Target: enterochelin esterase from Actinomycetes (possibly one domain of it).

Target sequence: MDGSVREVRVPVRGLGSAVSARVWSPADASDDEPLPLLLAHDGPEYDERADLTAYAAAMVAAGRLPRHRIALLAPGDRNAWYSANTAYAAGLCLAVVPALSAEFAVRGRPAGMGASLGALAMLHAQRRYPGTFGGLFLQSGSYFVPVYDHMEAGFDRFGRIVRWVSATRRATHAAETVPVVLTCGTFEENLRNNRLMGRALTRQRYPVRLVEAAGVHDWSSWRSCFDPYLTDLLAEAWRAA

Starting binder sequence: MEYFLKFYTEEELEKKIIDFFKDVVKDYLNNGGKLSEQEIEEYRNEYEFLIELYEIMREYEREKER

In silico complex, binder last:
């Protein structure tokens, strides 16, 4: 953990509850020192199951990343919040990011990450509130398509996701483009979905890196993609900030 | 909630509200002229949040003028 963690709760009326984050900071940083910020959806599991803050500390010690903070976002009502929920996107971009920026001085625009529904939520927020994020790291995203995802049809948010994904893939341009890394395990059911989204974002002029690595839909496989792919994204996003 | 005042101008927030309506109409039309009860609730929640922030912004701007 080589740093300190502090919990922040940001009330969001549109969600009927607060968004909670555990904010990891370098051990010697004061709150008013401007540092880059990474937001991680499913933050506690990314840290507990994929060692995200240990990874970050190692990259800083190796000179591969600058000193930075990570906001480990608690998922809350995960299936509702992460399924193309416009109130969540508004809460994240208009309340959570500003509140974190007031609590911990943030240099530049935050980068954002997530896995599965969390990757969908992260992309959805960037598309809906352009200007908020400077780079996206999206693992095994739940970019559902009806012809491929019959097993998901019983999920009560499936139709919402499919419609949002379809509209997003069909768009001819984006209001803003930022660097995007997509990762997906080669044995995952959603590999085709991630290929399709990667191609769509590329057509819309996002700088896209699609990483297909041997792996499955789990935290171990996602952790294996942090170095070099998360590292490269953050180094680029925070250099250009 | 006043932290957003440092990150957004009144004009930017007005644009977000306009874009909200454009997106809702487009989603509605692309879905055969209907939205589920759940989708309506989520859009209502976003709308009410945007309006709340806009009213805070307007009050902030009026107080700056005094």
């Amino acid at each position: 953990m080589d740093g300190s963690v502090r919990e922040v709760r940001v009330p969001v009326r549109g969600l009927g509850s607060a968004v909670s984050a555990r904010v990891w900071s370098p051990a010697d940083a004061s709150d008013d020192e401007p540092l880059p910020l990474l937001l991680a959806h499913d933050g506690p599991e990314y840290d507990e199951r994929a060692d995200l803050t240990a990874y970050a500390a190692a990259m800083v010690a190796a000179g591969r990343l600058p000193r930075h903070r990570i906001a480990l976002l608690a998922p809350g009502d995960r299936n509702a919040w992460y399924s193309a929920n416009t109130a969540y996107a508004a809460g994240l971009c208009l309340a959570v990011v500003p509140a974190l920026s007031a609590e911990f001085a943030v240099r530049g625009r935050p980068a954002g990450m997530g896995a599965s529904l969390g990757a969908l939520a992260m992309l959805h927020a960037q598309r809906r509130y352009p200007g908020t994020f400077g780079g996206l790291f999206l693992q095994s995203g739940s970019y559902f398509v009806p012809v491929y995802d019959h097993m998901e049809a019983g999920f009560d948010r499936f139709g919402r996701i499919v419609r949002w994904v379809s509209a997003t893939r069909r768009a001819t341009h984006a209001a803003e483009t930022v660097p995007v890394v997509l990762t997906c395990g080669t044995f995952e059911e959603n590999l085709r979905n991630n290929r399709l989204m990667g191609r769509a974002l590329t057509r819309q002029r996002y700088p896209v890196r699609l990483v297909e690595a041997a792996g499955v839909h789990d935290w171990s496989s996602w952790r294996s993609c942090f170095d070099p792919y998360l590292t490269d994204l953050l180094a680029e996003a925070w250099r250009a900030a | 909630m006043e932290y957003f005042l440092k990150f957004y101008t009144e004009e930017e927030l007005e644009k977000k509200i306009i874009d909200f309506f454009k997106d809702v109409v487009k989603d509605y039309l692309n879905n055969g002229g209907k939205l589920s009860e759940q989708e309506i609730e989520e859009y209502r929640n976003e709308y009410e949040f945007l309006i709340e922030l806009y009213e805070i912004m307007r009050e902030y701007e009026r107080e700056k003028e005094r």

The structures here are computed rather than measured, so every effect on binding is a prediction.

## Trial 1: Q38Y

Q: Binder Q38, in helix 3, hydrogen-bonds to target R157 and rests against it. Q38Y would impair predicted recognition of the target. True?

A: Not true; predicted recognition improves, and Q38Y enters the working design. The ring lies against both target R157 and R160, while binder Y43 gains a hydrogen bond to R160. Aromatic rings pair well with arginine, which may explain the gain.

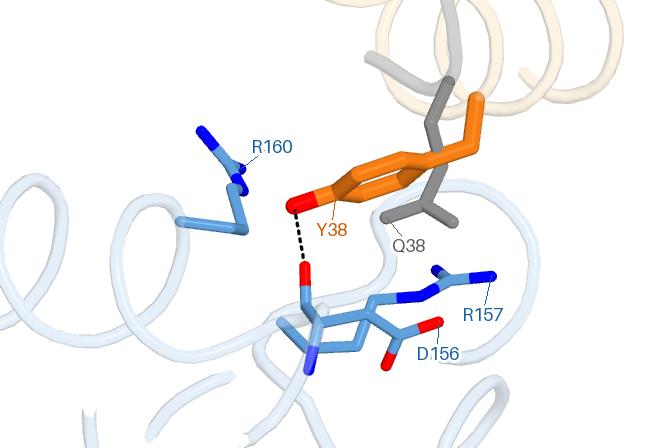
Q38Y beside target D156, R157 and R160, with the old side chain gray, the new one orange and target residues blue. These views use one predicted model apiece and draw its polar contacts as dashes; the text follows the consensus of the predictions, so the two can differ.

## Trial 2: E42D

Q: Binder E42, in helix 3, hydrogen-bonds to target loop residue N85 and forms a salt bridge with R157. Does E42D enhance predicted binding?

A: No, it is greatly diminished. D42 keeps the salt bridge and gains a backbone hydrogen bond with target T86, but loses the bond to N85. Binder Y38 also leaves target R160. The shorter acid may fit its surroundings less well here.

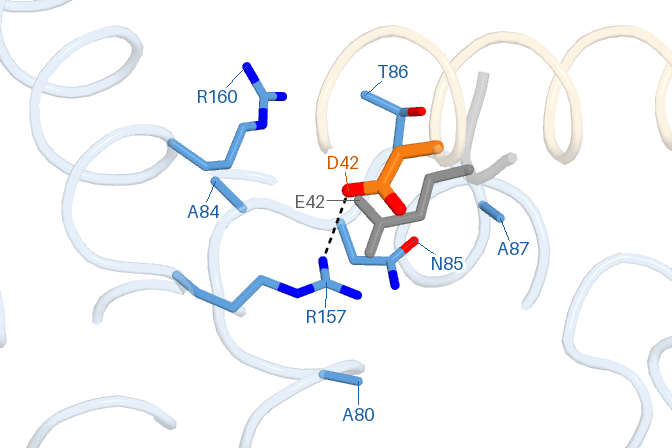
E42D with target N85, T86, R157 and R160.

## Trial 3: D27Q, E42W, E46Q

Q: Three binder acids form salt bridges with the target: D27 in helix 2 with R160 and R163, and E42 and E46 in helix 3 with R157 and R128, respectively. How would a binder carrying D27Q, E42W and E46Q fare?

A: Likely far worse than the working design, and the model cannot place it reliably. Removing three negative charges opposite an arginine-rich surface is a plausible cause, though no single change can be blamed.

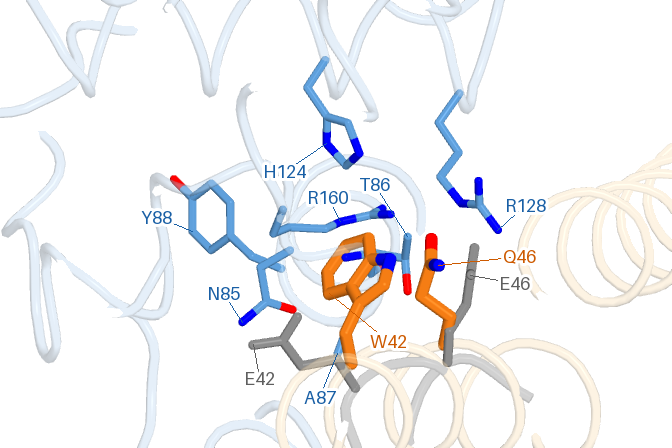
E42W and E46Q laid onto the earlier pose, near target N85, T86, R128 and R160.

## Trial 4: Y8L, F49M, L50K

Q: Binder loop residue Y8 rests on target L94. In helix 3, F49 covers target A90, L94 and A95, and L50 grazes L94 and Y129. Does predicted binding get worse or better with Y8L, F49M and L50K?

A: Much worse, most likely, with no dependable binding position. Two rings disappear and a charge arrives beside a hydrophobic patch, and any of these could contribute.

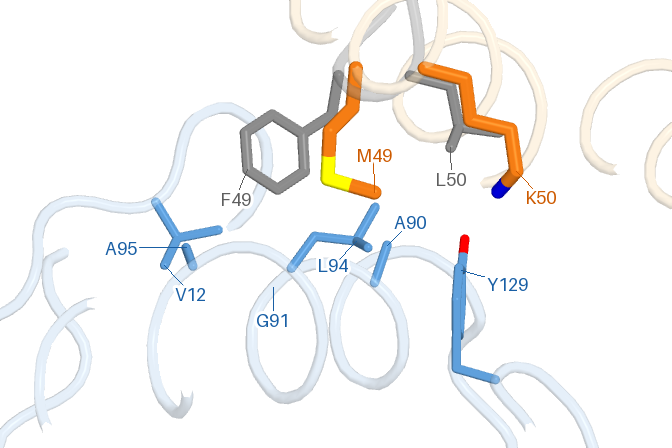
F49M and L50K laid onto the earlier pose, near target A90, L94, A95 and Y129.

## Trial 5: Y3N

Q: Binder Y3, in helix 1, lies across P98, A99 and A102 on a target helix. Y3N would impair predicted recognition. True?

A: True, predicted recognition is severely impaired. N3 touches the same three residues, so contacts alone do not explain the drop. A small polar amide probably covers this nonpolar surface less well than a ring.

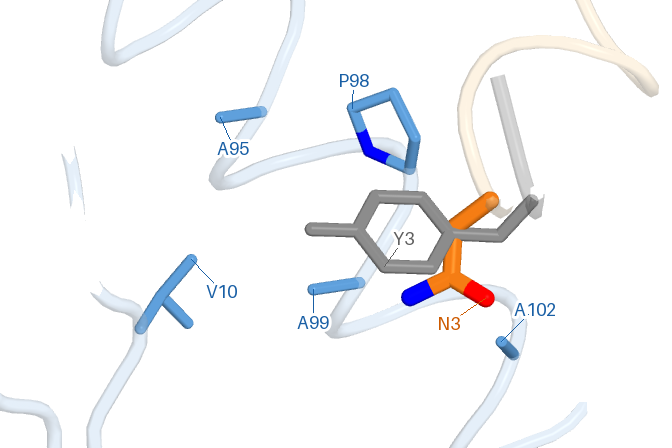
Y3N with target P98, A99 and A102.

## Trial 6: F49L

Q: Binder F49 sits against target A90, L94 and A95. Is predicted binding enhanced by F49L?

A: Yes, enhanced, and F49L joins Q38Y in the working design. L49 keeps A90 and L94 but gives up A95, while binder L50 settles against target L94. Leucine remains hydrophobic, and its smaller size may let helix 3 seat more comfortably.

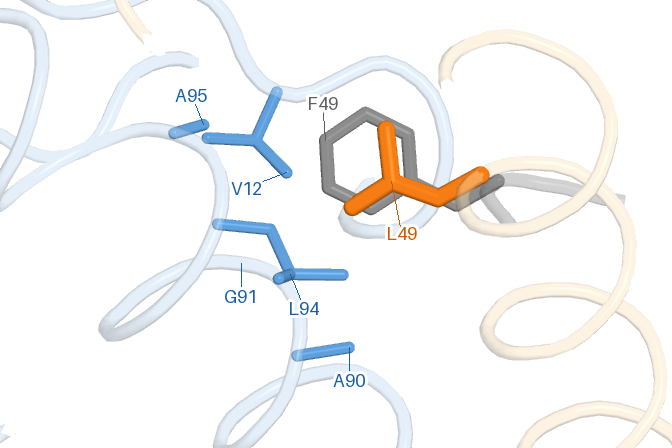
F49L with target A90, L94 and A95.

## Trial 7: E46R

Q: Binder E46 hydrogen-bonds to target T86 and Y129, rests on A90 and forms a salt bridge with R128. Were the binder to carry E46R, how would it fare?

A: Likely far worse than the working design; no trustworthy model of the complex emerges. Arginine cannot accept the hydrogen bonds that glutamate can, and would probably repel target R128. Both variants lacking this acid fare badly.

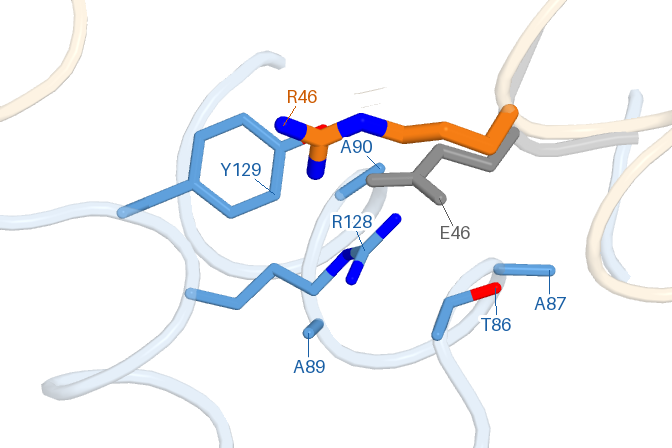
E46R laid onto the earlier pose, near target T86, A90, R128 and Y129.

## Trial 8: D23V

Q: Binder D23, in helix 2, also forms a salt bridge with target R128. Can you tell whether predicted binding gets worse or better with D23V?

A: Much worse, most likely. V23 touches R128 but cannot pair with its charge, and binder K16 loses a hydrogen bond to that residue's backbone. A new salt bridge from binder E42 to target R160 does not compensate. R128 seems to need an acid here.

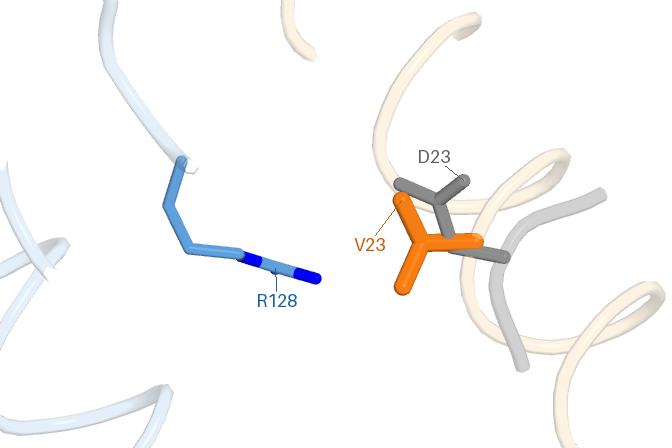
D23V with target R128.

## Trial 9: Y3W

Q: Binder Y3 covers target P98, A99 and A102. Y3W would impair predicted recognition. True?

A: Not true; predicted recognition stays steady, and the working design keeps Y3. Tryptophan covers the same residues. Together with Y3N, this suggests that a broad aromatic face matters more than the particular ring.

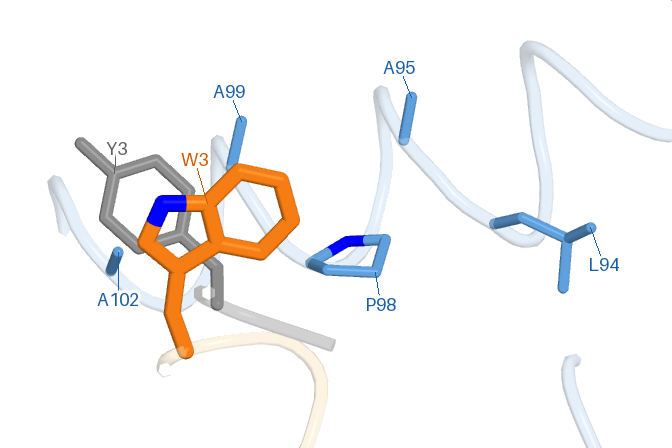
Y3W with target P98, A99 and A102.

## Trial 10: K16A, R44L, E48D

Q: Binder K16, in helix 2, lies against target R128 and Y129 and hydrogen-bonds to the R128 backbone, despite their like charges. Binder R44 and E48, in helix 3, make no lasting target contact. Do K16A, R44L and E48D enhance predicted binding?

A: No, it is diminished. None of the new residues holds a contact with the target. Losing the lysine's interactions may matter, but the other changes could act through the binder's own helix, so the cause is unresolved.

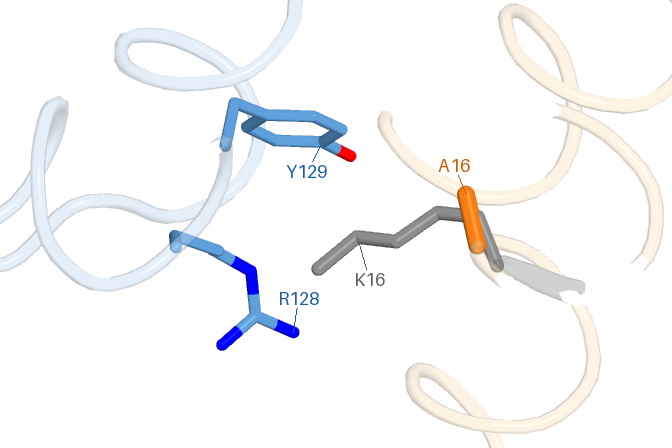
K16A with target R128 and Y129.

## Trial 11: E42K

Q: Binder E42 links target N85 and R157. How would a binder carrying E42K compare with the working design?

A: Likely far worse, and its position on the target becomes uncertain. Lysine puts a positive charge where an acid paired with R157, so repulsion is a reasonable explanation.

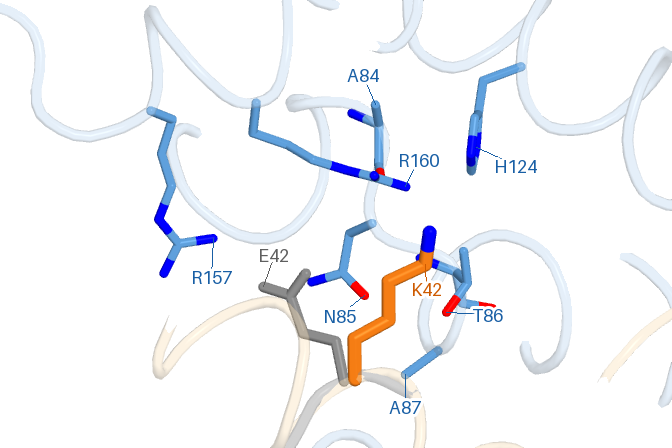
E42K laid onto the earlier pose, near target N85, R157 and R160.

## Trial 12: N45G

Q: Binder N45, in helix 3, rests on target G14 and hydrogen-bonds to its backbone. Does predicted binding get worse or better with N45G?

A: Most likely neither, so the working design stays as it is. G45 only brushes target G14 and A87, and binder E52 loses its salt bridge to target R13. These polar links appear dispensable.

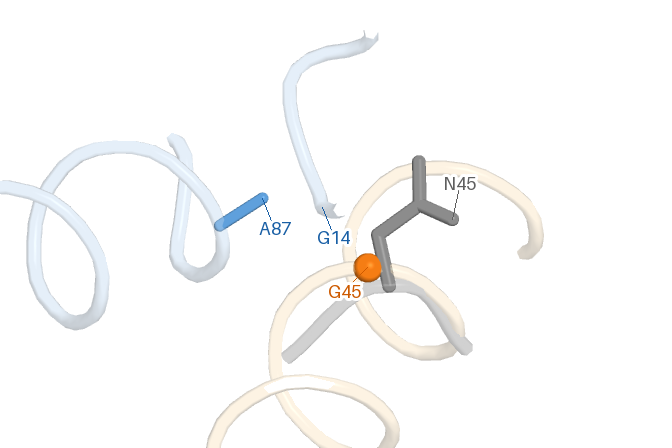
N45G with target G14 and A87.

## Trial 13: E42D, N45G, E48D

Q: Binder E42 engages target N85 and R157, N45 bonds to target G14, and E48 has no stable partner on the target. Combining E42D, N45G and E48D would impair predicted recognition. True?

A: Not true; predicted recognition stays steady, and the set is not adopted. Unlike in trial 2, D42 keeps the hydrogen bond to N85, along with the R157 salt bridge and a backbone bond with target T86. G45 and D48 make little or no contact, but may help the shorter acid settle. The cost of E42D seems to depend on context.

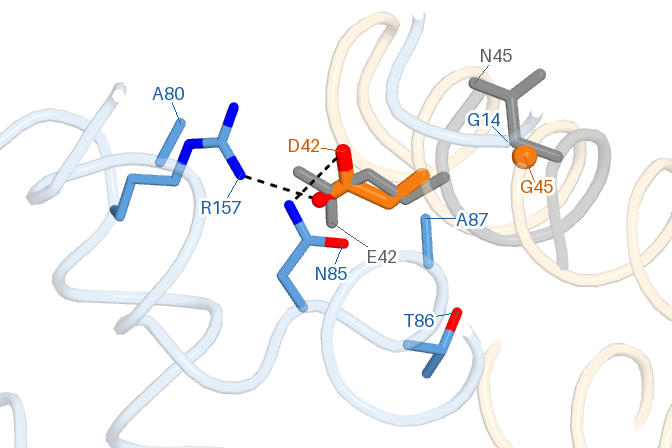
E42D and N45G with target G14, N85, T86 and R157.

## Trial 14: K16Q

Q: Binder K16 touches target Y129 and bonds to the backbone of R128. Is predicted binding enhanced by K16Q?

A: No, it is sharply diminished. The binder shifts, and Q16 instead meets target G159 and hydrogen-bonds to R163. Binder Y3 loses target P98, and binder Y8 loses a hydrogen bond to the target's C93 backbone. The damage may reflect this displacement more than the missing lysine itself.

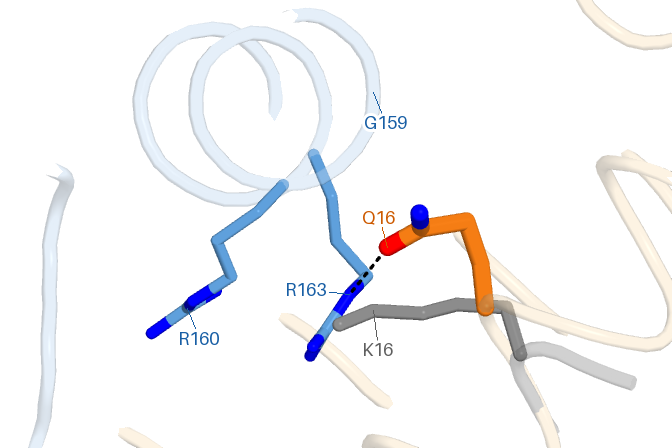
K16Q with target G159, R160 and R163, the old binder laid onto the new pose.

## Trial 15: Y8I, N45G, E48D

Q: Binder Y8 rests on target L94 and bonds to the C93 backbone, N45 bonds to the target's G14 backbone, and E48 holds no target contact. How would a binder carrying Y8I, N45G and E48D fare?

A: Likely better than the working design, which takes up all three changes. I8 only grazes L94, G45 skims target G14 and A87, and D48 stays clear. Binder E52 now lies against target R13, but binder L49 and L50 draw away from L94. These contacts do not explain the gain. N45G is neutral alone, and neither other change is tested singly, so the credit belongs to the set.

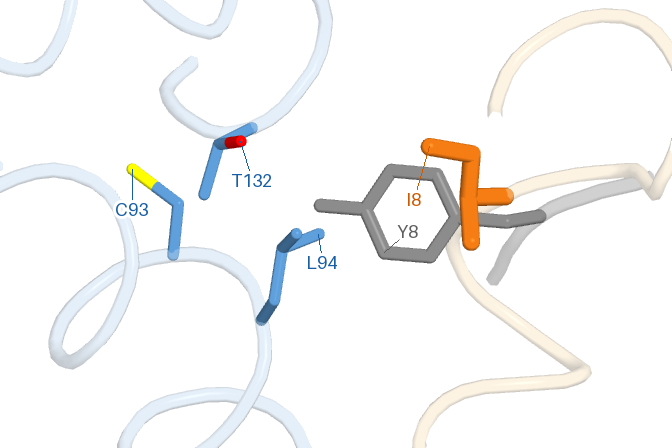
Y8I with target C93, L94 and T132.

## Trial 16: E39F, Y43I, L53F

Q: In binder helix 3, E39 forms a salt bridge with target R163, Y43 rests on target T86 and bonds to R160, and L53 touches target L94. Does predicted binding get worse or better with E39F, Y43I and L53F?

A: Much worse, most likely, and the model finds no convincing placement. The set removes an acid and a hydroxyl facing the arginines and adds bulk beside L94. Their separate effects are unknown.

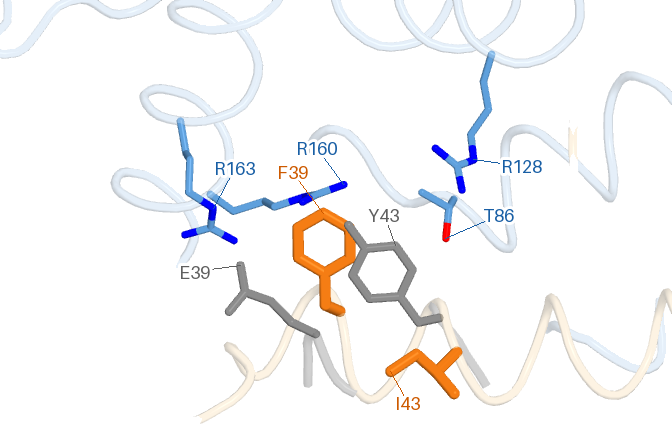
E39F and Y43I laid onto the earlier pose, near target T86, R128, R160 and R163.

## Trial 17: K16A, N30D, Y38S

Q: Binder K16 contacts target R128 and Y129, N30 in helix 2 grazes target R163, and Y38 lies against target R157 and R160. K16A, N30D and Y38S together would impair predicted recognition. True?

A: Not true; predicted recognition stays steady, and the working design is retained. A16, D30 and S38 only brush Y129, R163 and R157, respectively, and hydrogen bonds from binder E42 and Y43 disappear. The added acid might offset these losses near the arginines. In this combination, at least, neither K16 nor Y38 is essential.

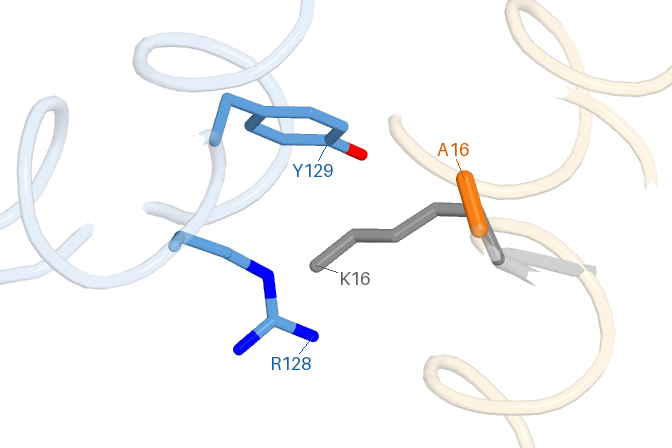
K16A with target R128 and Y129.

## What the predictions favor

The best design comes from trial 15 and carries Y8I, Q38Y, N45G, E48D and F49L. It is predicted to bind far better than the starting binder, with a confidently modeled interface.

Final sequence: MEYFLKFITEEELEKKIIDFFKDVVKDYLNNGGKLSEYEIEEYRGEYDLLIELYEIMREYEREKER

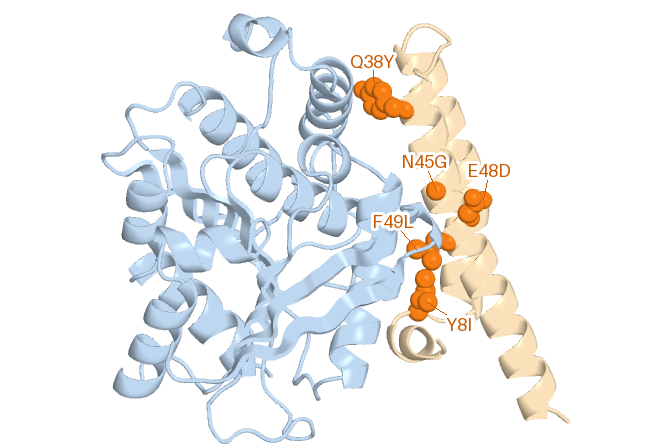
The final complex, with the target pale blue, the binder pale orange and side chains that differ from the start as orange spheres.

Above all, the predictions favor acids facing the target's arginines. Binder D23 and E46 pair with R128, with E46 also bonding to T86 and Y129. Binder E42 links R157 and N85, where glutamate is a safer choice than aspartate. Binder D27 and E39 serve R160 and R163, although they are only changed within larger sets. Tyrosines at binder positions 38 and 43 add contacts with this cluster.

On the target's nonpolar surface, the predictions favor an aromatic ring at binder position 3, alongside F4 and F7 around target P98. Leucine is preferred to phenylalanine at binder position 49, over target A90, with binder L53 covering target L94. Binder positions 8 and 45 can do without their hydrogen bonds to the target's backbone.

The predictions argue against positive charges at binder positions 42 and 46, removing the acid at 23, a small polar residue at 3, and glutamine at 16.